The target is a sequence from a Microbacteriaceae bacterium annotated as 3-hydroxyacyl-CoA dehydrogenase, possibly a single domain of the protein. Its binding site is largely helical, with a hydrophobic patch beside a stretch of mixed acidic and basic side chains. The binder is an antibody Fv of 221 residues.

Target sequence: MEPNFKSSQGKTSKRRVNSPIESDDYFGNQWSDTGDLGDPKPVLAFLAQAIIETLAGVRDIDQSSRWLSDSVYQQLRQRSLASKRALLDKNRASMRPNLVIGKISSFSPRDGVVEGVVIVHNRDRARAVAIRLEGYNGRWRAKSVAVL

Starting binder: VH: EVQLQQSGPELVQPGASVKISCKTSGYTDNYYWVHWVKQSHGKSLEWIGGISFEDGRTSYKQSFKDKATLTVDKSSSTAYMELNSLTSEDSAVYYCATDILLYWGQGTLVTVSA VL: DILLTQSPAILSVSPGERVSFSCRASQSVSLDLHWFQQRINGSPRLLIEYIKIRVSGIPSRFSGSGSGTDFTLTINSVESEDIADYYCQQSYLYPWTFGSGTKLEIK

A model of the two together, with the target as the first chain:
Amino acid sequence: MEPNFKSSQGKTSKRRVNSPIESDDYFGNQWSDTGDLGDPKPVLAFLAQAIIETLAGVRDIDQSSRWLSDSVYQQLRQRSLASKRALLDKNRASMRPNLVIGKISSFSPRDGVVEGVVIVHNRDRARAVAIRLEGYNGRWRAKSVAVL
Amino acid sequence: EVQLQQSGPELVQPGASVKISCKTSGYTDNYYWVHWVKQSHGKSLEWIGGISFEDGRTSYKQSFKDKATLTVDKSSSTAYMELNSLTSEDSAVYYCATDILLYWGQGTLVTVSA
Amino acid sequence: DILLTQSPAILSVSPGERVSFSCRASQSVSLDLHWFQQRINGSPRLLIEYIKIRVSGIPSRFSGSGSGTDFTLTINSVESEDIADYYCQQSYLYPWTFGSGTKLEIK
Repeated sequence: MEPNFKSSQGKTSKRRVNSPIESDDYFGNQWSDTGDLGDPKPVLAFLAQAIIETLAGVRDIDQSSRWLSDSVYQQLRQRSLASKRALLDKNRASMRPNLVIGKISSFSPRDGVVEGVVIVHNRDRARAVAIRLEGYNGRWRAKSVAVL
Repeated sequence: EVQLQQSGPELVQPGASVKISCKTSGYTDNYYWVHWVKQSHGKSLEWIGGISFEDGRTSYKQSFKDKATLTVDKSSSTAYMELNSLTSEDSAVYYCATDILLYWGQGTLVTVSA
Repeated sequence: DILLTQSPAILSVSPGERVSFSCRASQSVSLDLHWFQQRINGSPRLLIEYIKIRVSGIPSRFSGSGSGTDFTLTINSVESEDIADYYCQQSYLYPWTFGSGTKLEIK
């Protein structure tokens, strides 16, 4: 575990990242040192859209699995299966929503971690998708997601 | 690292069938698809279909539904594509790819003799 | 099926020049547009996924842009190793489709 923190031996002291004054809407300057992982904004945008479409039953979760932790994958897969079942029970063709990515707000509590909120518009409504990204093998992966 | 190794080139007669293999390595789970892509000489790439290693579910381009059959063998981490009733129009290089289309095999040349 | 139209068919430039490849979709593909390079006798190589996410290991001179139906791949300073065919591909709806390709030649 070195520069990370993941659970390490029980005797090691726990490192805590605390950035209360850095939690505002200020985005760009907080990102400058995550170059190996690339800009998280395009990842947040594509994942937010893919998550909403998956939960609507119209996108195959396996197309996004590389970008998801195992727990997020299982969560979304189960919810997607439930949605697909509901569409079949109503004998309705699924409609692909016309989504537009709105504001992306994010904060980096530490190098290699991003907590983002993406506003996704569907005609007359907007939904917020909260996504926590963490670096893994040179790529961002979603470690938690919530549709608000 | 993910790697895909395809079976070697095939020279076959019209009307015959061929089965191409694509051995995957580097995955720690079965939550991925293997996709197959055709490239005829001097032409663009054409998606044939894909198959899930997790549950064997398939998706095919309509024009290939009667031409290609996709299968997987989880125990050997190998995907297969069988092409039937071959004609000269089936002569092409066939690729497998996975993780959407991030990792590609080296290609398998299929030549259907005139 | 979603048709992807690439133009031009051939681009011929000198080393160090900036070049752009165009891809137009017959309907919106949202963010699900990707770019591939294929050198002679090689397998396709994914360069850019989801319009602008550069794949790990791809040189920073490659970038992507666009939205909806109109997309661009850009090489900001072409190198001789960039001689290849370039394809766009959509994964928005099955069947997935590729553009017809643009061949890059270096003078």

All structures here are computed, and outcomes rest on predictions of the interface rather than on measured affinities. Binder residues are marked HC for the heavy chain or LC for the light chain, and unmarked residues belong to the target. Numbering is sequential along each chain and follows no antibody convention.

In the starting model, the light chain covers the patch formed by Pro42, Val43, Ala45, Phe46 and Trp67. Salt bridges join LC Asp32 to Arg59, HC Glu54 to Arg77, HC Arg57 to Asp60, and both HC Asp99 and LC Glu49 to Arg66. Each variant is built on the current lead, initially this design, and its substitutions are kept only if it ranks higher.

The first variant is HC I100P/LC K52A. HC Ile100, in CDR-H3, rests against Gln63, and LC Lys52, in CDR-L2, against Pro42. In comparison to the starting design, the binder carrying this pair shows a predicted gain in affinity and becomes the current lead. The alanine still meets Pro42, but the proline only grazes Gln63, and HC Asp99 loses its salt bridge to Arg66. These contacts do not explain the gain. Proline may stiffen the loop, but neither substitution can be credited separately.

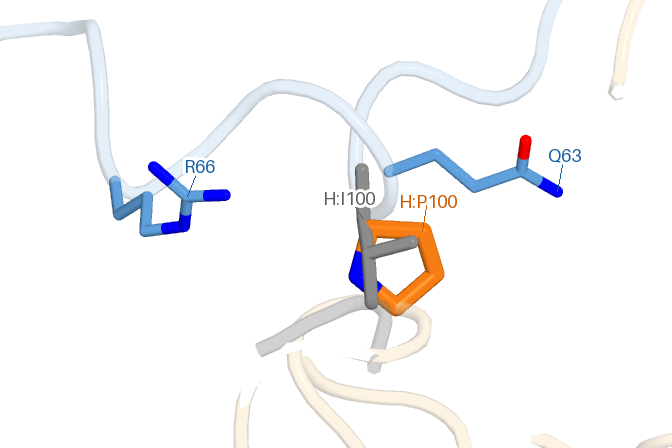
HC I100P is shown with the old side chain in gray, the new one in orange, and target residues Gln63 and Arg66 in blue. Only one of the repeated predictions is pictured each time, with dashes for its possible hydrogen bonds; the text goes by what most predictions agree on, which may be fewer bonds.

LC Y50F/Y92W changes two tyrosines. LC Tyr50, in CDR-L2, contacts Phe46, while LC Tyr92, in CDR-L3, lies against Arg96 and hydrogen-bonds to it through the backbone. This form is predicted to perform far worse than the current lead. The binder shifts, with the phenylalanine touching Phe46 and Trp67 and the tryptophan meeting Glu53 and Arg59 instead of Arg96. The larger ring may fit poorly beside Arg96, though the two effects are not separated.

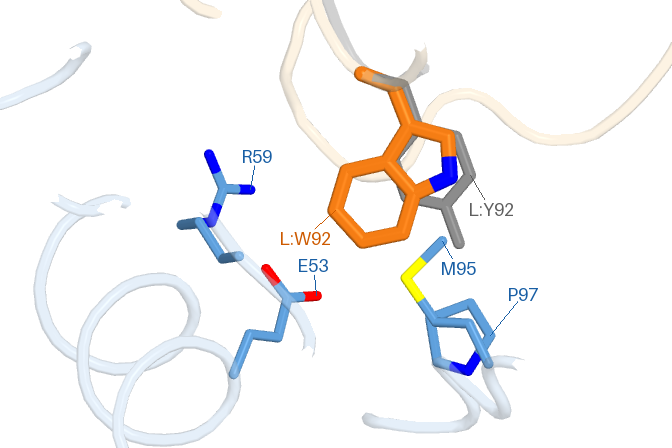
LC Y92W is shown with target Glu53, Arg59, Met95 and Pro97, the old binder superimposed on the new pose.

HC P100S/LC Y50L replaces the proline at the edge of Gln63 and the tyrosine on Phe46. The variant shows poorer predicted binding. The serine hydrogen-bonds to the Gln63 backbone and touches Arg66, and the leucine reaches Phe46 and Trp67, but LC Ile53 loses Trp67. The new contacts may come at the expense of existing packing.

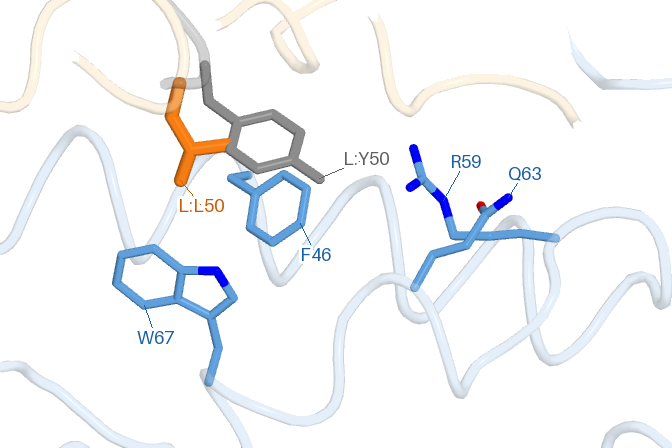
LC Y50L is shown with target Phe46, Arg59, Gln63 and Trp67.

HC P100H/LC Y50I alters the same neighbors of Gln63 and Phe46. Per the model, it probably leaves affinity about the same. In a shifted pose, the histidine bonds to the Gln63 backbone and lies against Gln63, Arg66 and Trp67, while the isoleucine meets Phe46 and Trp67. HC Asp29 gains a salt bridge to Arg141 as HC Arg57 loses its own to Asp60, so gains and losses may cancel. In this combination, LC position 50 does not need an aromatic ring.

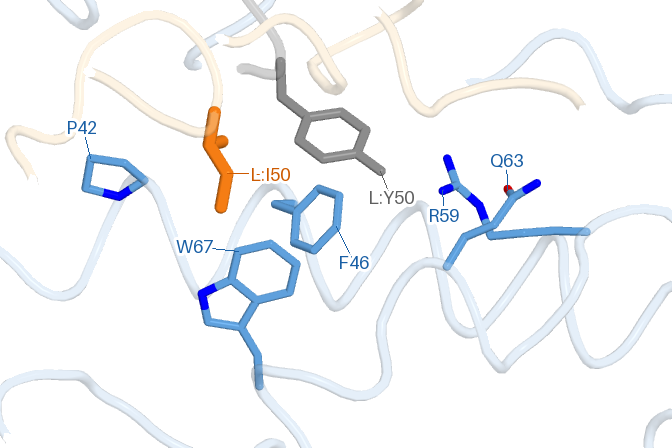
LC Y50I is shown with target Pro42, Phe46, Arg59, Gln63 and Trp67.

HC Y31F/LC L31F places phenylalanine in the first CDR of each chain, where HC Tyr31 contacts Tyr73 and LC Leu31 contacts Ala45 and Phe46. The pair is predicted to be roughly neutral for binding. LC Phe31 extends the packing to Gln49 and Ile101, whereas HC Phe31 leaves Tyr73 and only brushes Ser65 and Gln74. Wider coverage by one chain may offset looser contact by the other.

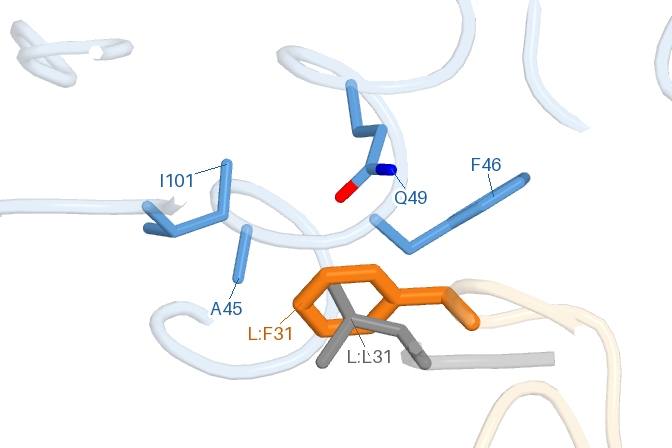
LC L31F is shown with target Ala45, Phe46, Gln49 and Ile101.

HC D99N/LC I53F involves a CDR-H3 aspartate whose backbone hydrogen-bonds to Arg66 and a CDR-L2 isoleucine seated on Pro42, Val43 and Trp67. Relative to the current lead, this binder shows a computed loss of affinity. The pose moves, the asparagine touches Arg66 without that hydrogen bond, and the phenylalanine loses Pro42. LC Glu49 also parts from Trp67. Either the missing charge near Arg66 or the added bulk on the patch could be responsible.

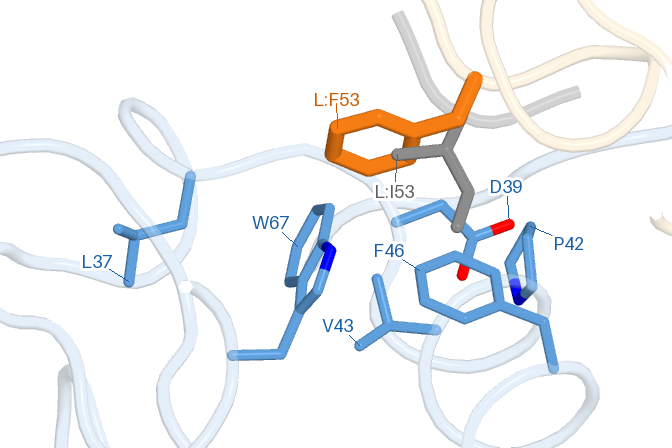
LC I53F is shown with target Leu37, Asp39, Pro42, Val43, Phe46 and Trp67.

HC E54Y/R57Y changes two charged CDR-H2 residues. HC Glu54 pairs with Arg77 while lying near the like charge of Asp62, and HC Arg57 pairs with Asp60. In the prediction, this form performs far worse than the current lead. HC Tyr54 leans on Arg77, and HC Tyr57 finds no lasting partner. Removing both charges is a plausible cause, but an incomplete one: HC Asp55 takes over the bridge to Arg77, and other variants lose the Asp60 bridge without a net penalty.

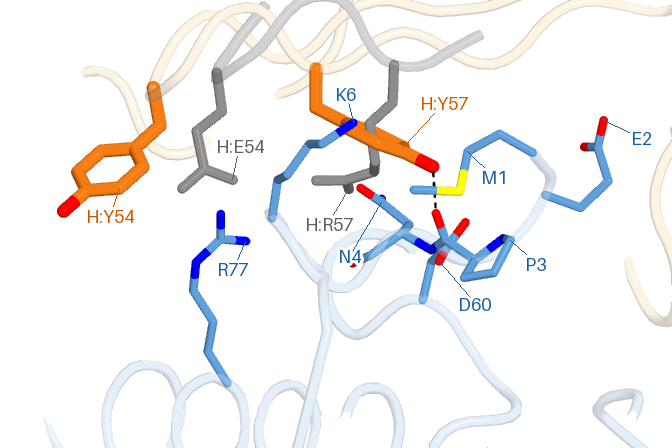
HC E54Y/R57Y is shown with target residues including Asp60 and Arg77.

In LC D32N/R54G, the original CDR-L1 aspartate forms a salt bridge with Arg59 and a hydrogen bond with Gln49, close to the negative Glu53. LC Arg54, in CDR-L2, has no consistent target contact. The variant shows much poorer predicted binding. It cannot be placed reliably on the target, so no new contacts can be described. Lost attraction to Arg59 may matter, as may a loop loosened by glycine.

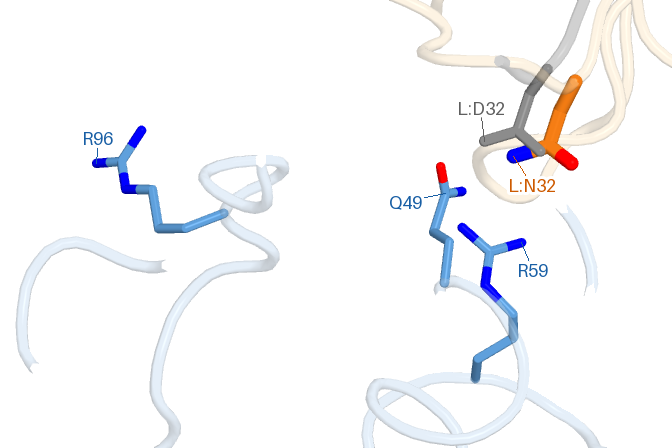
LC D32N is shown with target Gln49, Arg59 and Arg96.

HC P100Q/LC E49W replaces the proline near Gln63 and a framework glutamate that pairs with Arg66 and touches Trp67. Per the model, it probably lowers affinity sharply. No dependable binding geometry emerges. Tryptophan cannot form the salt bridge and may crowd the site, although the glutamine could also contribute.

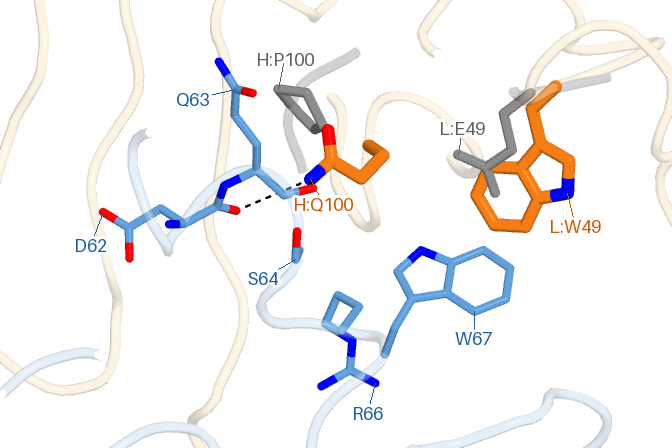
HC P100Q/LC E49W is shown with target Asp62, Gln63, Ser64, Arg66 and Trp67.

HC Y31N/P100A puts smaller residues in place of the tyrosine on Tyr73 and the proline bordering Gln63. Applied to this binder, it is predicted to be about neutral. The asparagine keeps contact with Tyr73 and adds a hydrogen bond to it, while the alanine scarcely reaches Gln63. A polar contact may therefore stand in for aromatic packing, and proline does not appear indispensable.

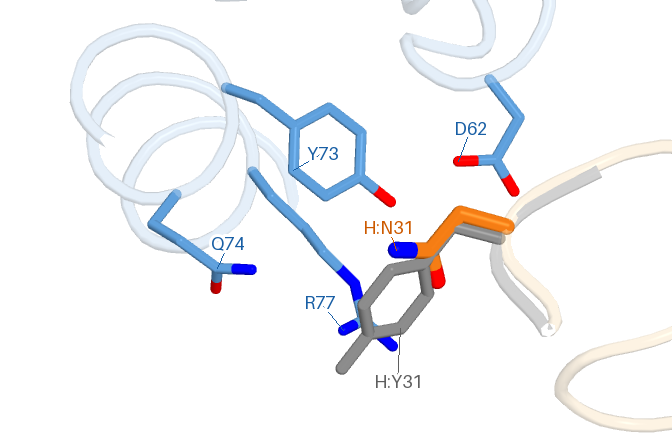
HC Y31N is shown with target Asp62, Tyr73, Gln74 and Arg77.

LC S30N/Y50D alters a CDR-L1 serine that hydrogen-bonds to Gln49 and the tyrosine on Phe46. Compared with the current lead, the binder shows a predicted loss of affinity. It adopts a different pose, in which neither new residue holds a stable contact. Aspartate is costly to bury against a hydrophobic ring, which may explain the result, though the lost bond to Gln49 could count too.

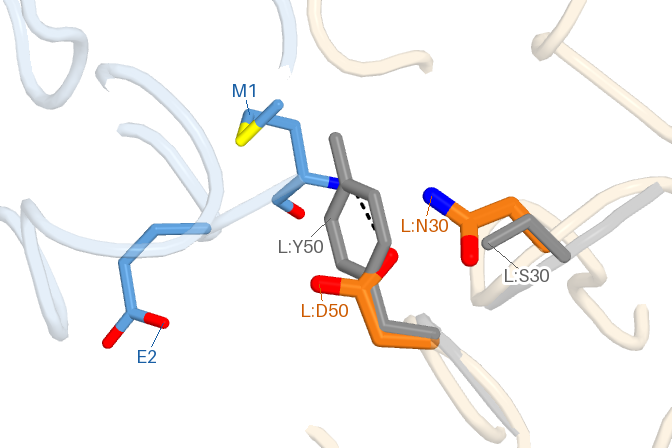
LC S30N/Y50D is shown with target Met1 and Glu2, the old binder superimposed on the new pose.

LC D32G/L93N changes the aspartate that engages Arg59 and Gln49, along with a CDR-L3 leucine at the fringe of Arg96. This form is expected to perform far worse than the current lead. Its position on the target is too uncertain to interpret. The loss of LC Asp32 is common to this variant and LC D32N/R54G, which suggests a role for the carboxylate without isolating it.

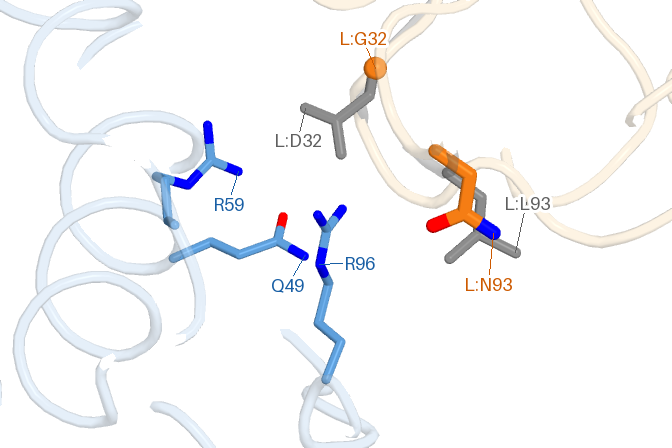
LC D32G/L93N is shown with target Gln49, Arg59 and Arg96.

HC Y31R/W33Y lies within CDR-H1, where HC Tyr31 contacts Tyr73 and HC Trp33 covers Asp60 and Asp62, hydrogen-bonding to the former. The variant shows better predicted binding and becomes the current lead. The arginine retains Tyr73, forms a salt bridge with Asp70 and bonds through its backbone to Ser65. HC Tyr33 preserves the tryptophan's contacts and adds Gln63. Across the interface, LC Asp32 trades its bond to Gln49 for a salt bridge with Arg96. Arginine plausibly suits its site because its long side chain can lie against a ring while carrying a positive charge to the nearby acid.

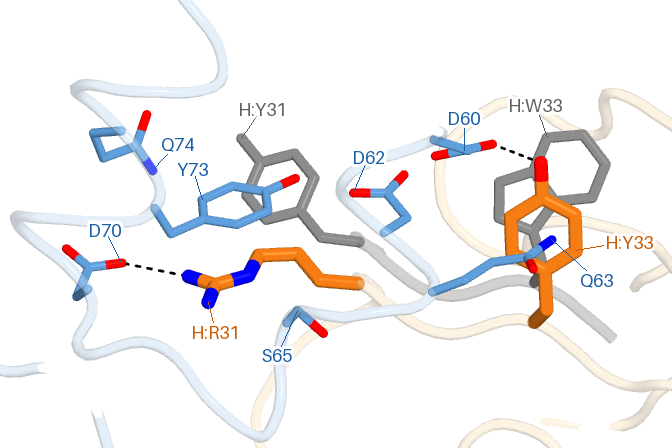
HC Y31R/W33Y is shown with target Asp60, Asp62, Gln63, Ser65, Asp70, Tyr73 and Gln74.

LC D32N/S91D moves a negative charge from CDR-L1 to CDR-L3. LC Asp32 now bridges Arg59 and Arg96, while LC Ser91 only skims Arg96. Per the model, the exchange probably lowers affinity. The asparagine hydrogen-bonds to Gln49, and the new aspartate makes only glancing contact with Gln63. Neither pairs with an arginine, suggesting that the exact location of the charge matters.

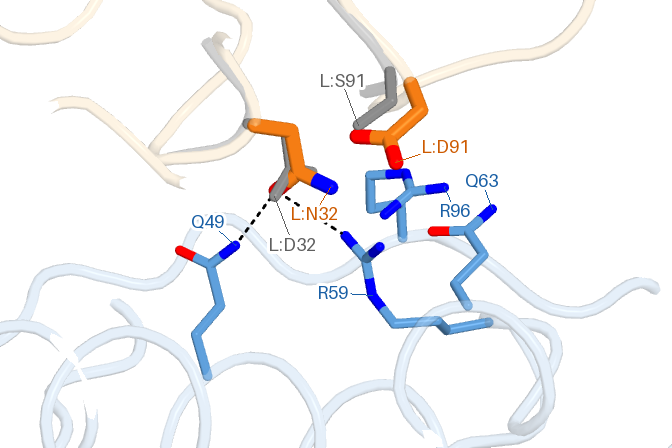
LC D32N/S91D is shown with target Gln49, Arg59, Gln63 and Arg96.

LC D32K/Y94N reverses the charge between Arg59, Arg96 and Glu53 and replaces a CDR-L3 tyrosine that hydrogen-bonds to Gln63. It is predicted to be strongly detrimental to binding. The lysine pairs with Glu53 but sits close to both arginines, and the asparagine holds no target residue. Repulsion from the arginines probably outweighs the new salt bridge, and the missing Gln63 bond may add to the cost.

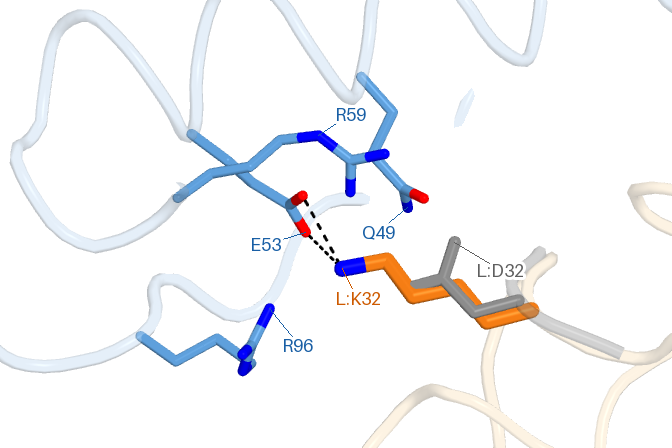
LC D32K is shown with target Gln49, Glu53, Arg59 and Arg96.

HC D29N/Y33W neutralizes a CDR-H1 aspartate with no persistent partner and restores tryptophan where HC Tyr33 meets Asp60, Asp62 and Gln63. In comparison to the current lead, the binder shows essentially no change in predicted affinity. The asparagine remains unengaged, and the tryptophan touches and hydrogen-bonds to Asp62. Either aromatic residue seems adequate, which points indirectly to HC Y31R as the main source of the earlier CDR-H1 gain.

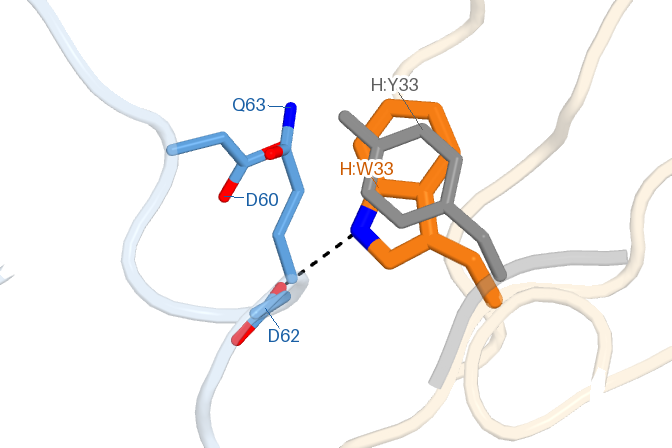
HC Y33W is shown with target Asp60, Asp62 and Gln63.

The best design overall carries HC Y31R/W33Y/I100P and LC K52A. It is predicted to bind far better than the starting design, and its interface is modelled with confidence.

Final binder: VH: EVQLQQSGPELVQPGASVKISCKTSGYTDNRYYVHWVKQSHGKSLEWIGGISFEDGRTSYKQSFKDKATLTVDKSSSTAYMELNSLTSEDSAVYYCATDPLLYWGQGTLVTVSA VL: DILLTQSPAILSVSPGERVSFSCRASQSVSLDLHWFQQRINGSPRLLIEYIAIRVSGIPSRFSGSGSGTDFTLTINSVESEDIADYYCQQSYLYPWTFGSGTKLEIK

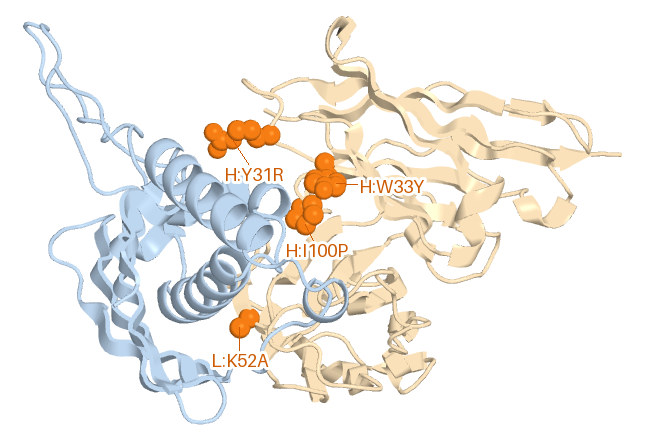
The whole final complex is shown with the target in pale blue, the binder in pale orange, and side chains that differ from the start as orange spheres.

The predictions favor a binder that answers this target's charges position by position. The strongest evidence is for aspartate at LC 32, between Arg59 and Arg96: every variant replacing it fares worse, although each also carries a second substitution. Acids at LC 49 and HC 99 both pair with Arg66 in the final model, and HC Glu54 and HC Arg57 complement Arg77 and the Asp60 and Asp62 pair, respectively. HC 31 tolerates several side chains, with arginine favored beside Asp70 and Tyr73, and HC 33 accepts tyrosine or tryptophan.

Over the hydrophobic patch, the predictions favor leucine or phenylalanine at LC 31, tyrosine at LC 50 (with isoleucine tolerated in one combination), and isoleucine at LC 53. Alanine at LC 52 and proline at HC 100 are favored as a pair, though HC 100 allows alternatives. LC Tyr92 and LC Tyr94 are best retained against Arg96 and Gln63. The changes to avoid, judging from paired substitutions, are removing or reversing the acids that face the target's arginines, placing a charge against Phe46, and adding bulk at LC 49, LC 53 or LC 92. Extra contacts alone do not ensure better predicted binding.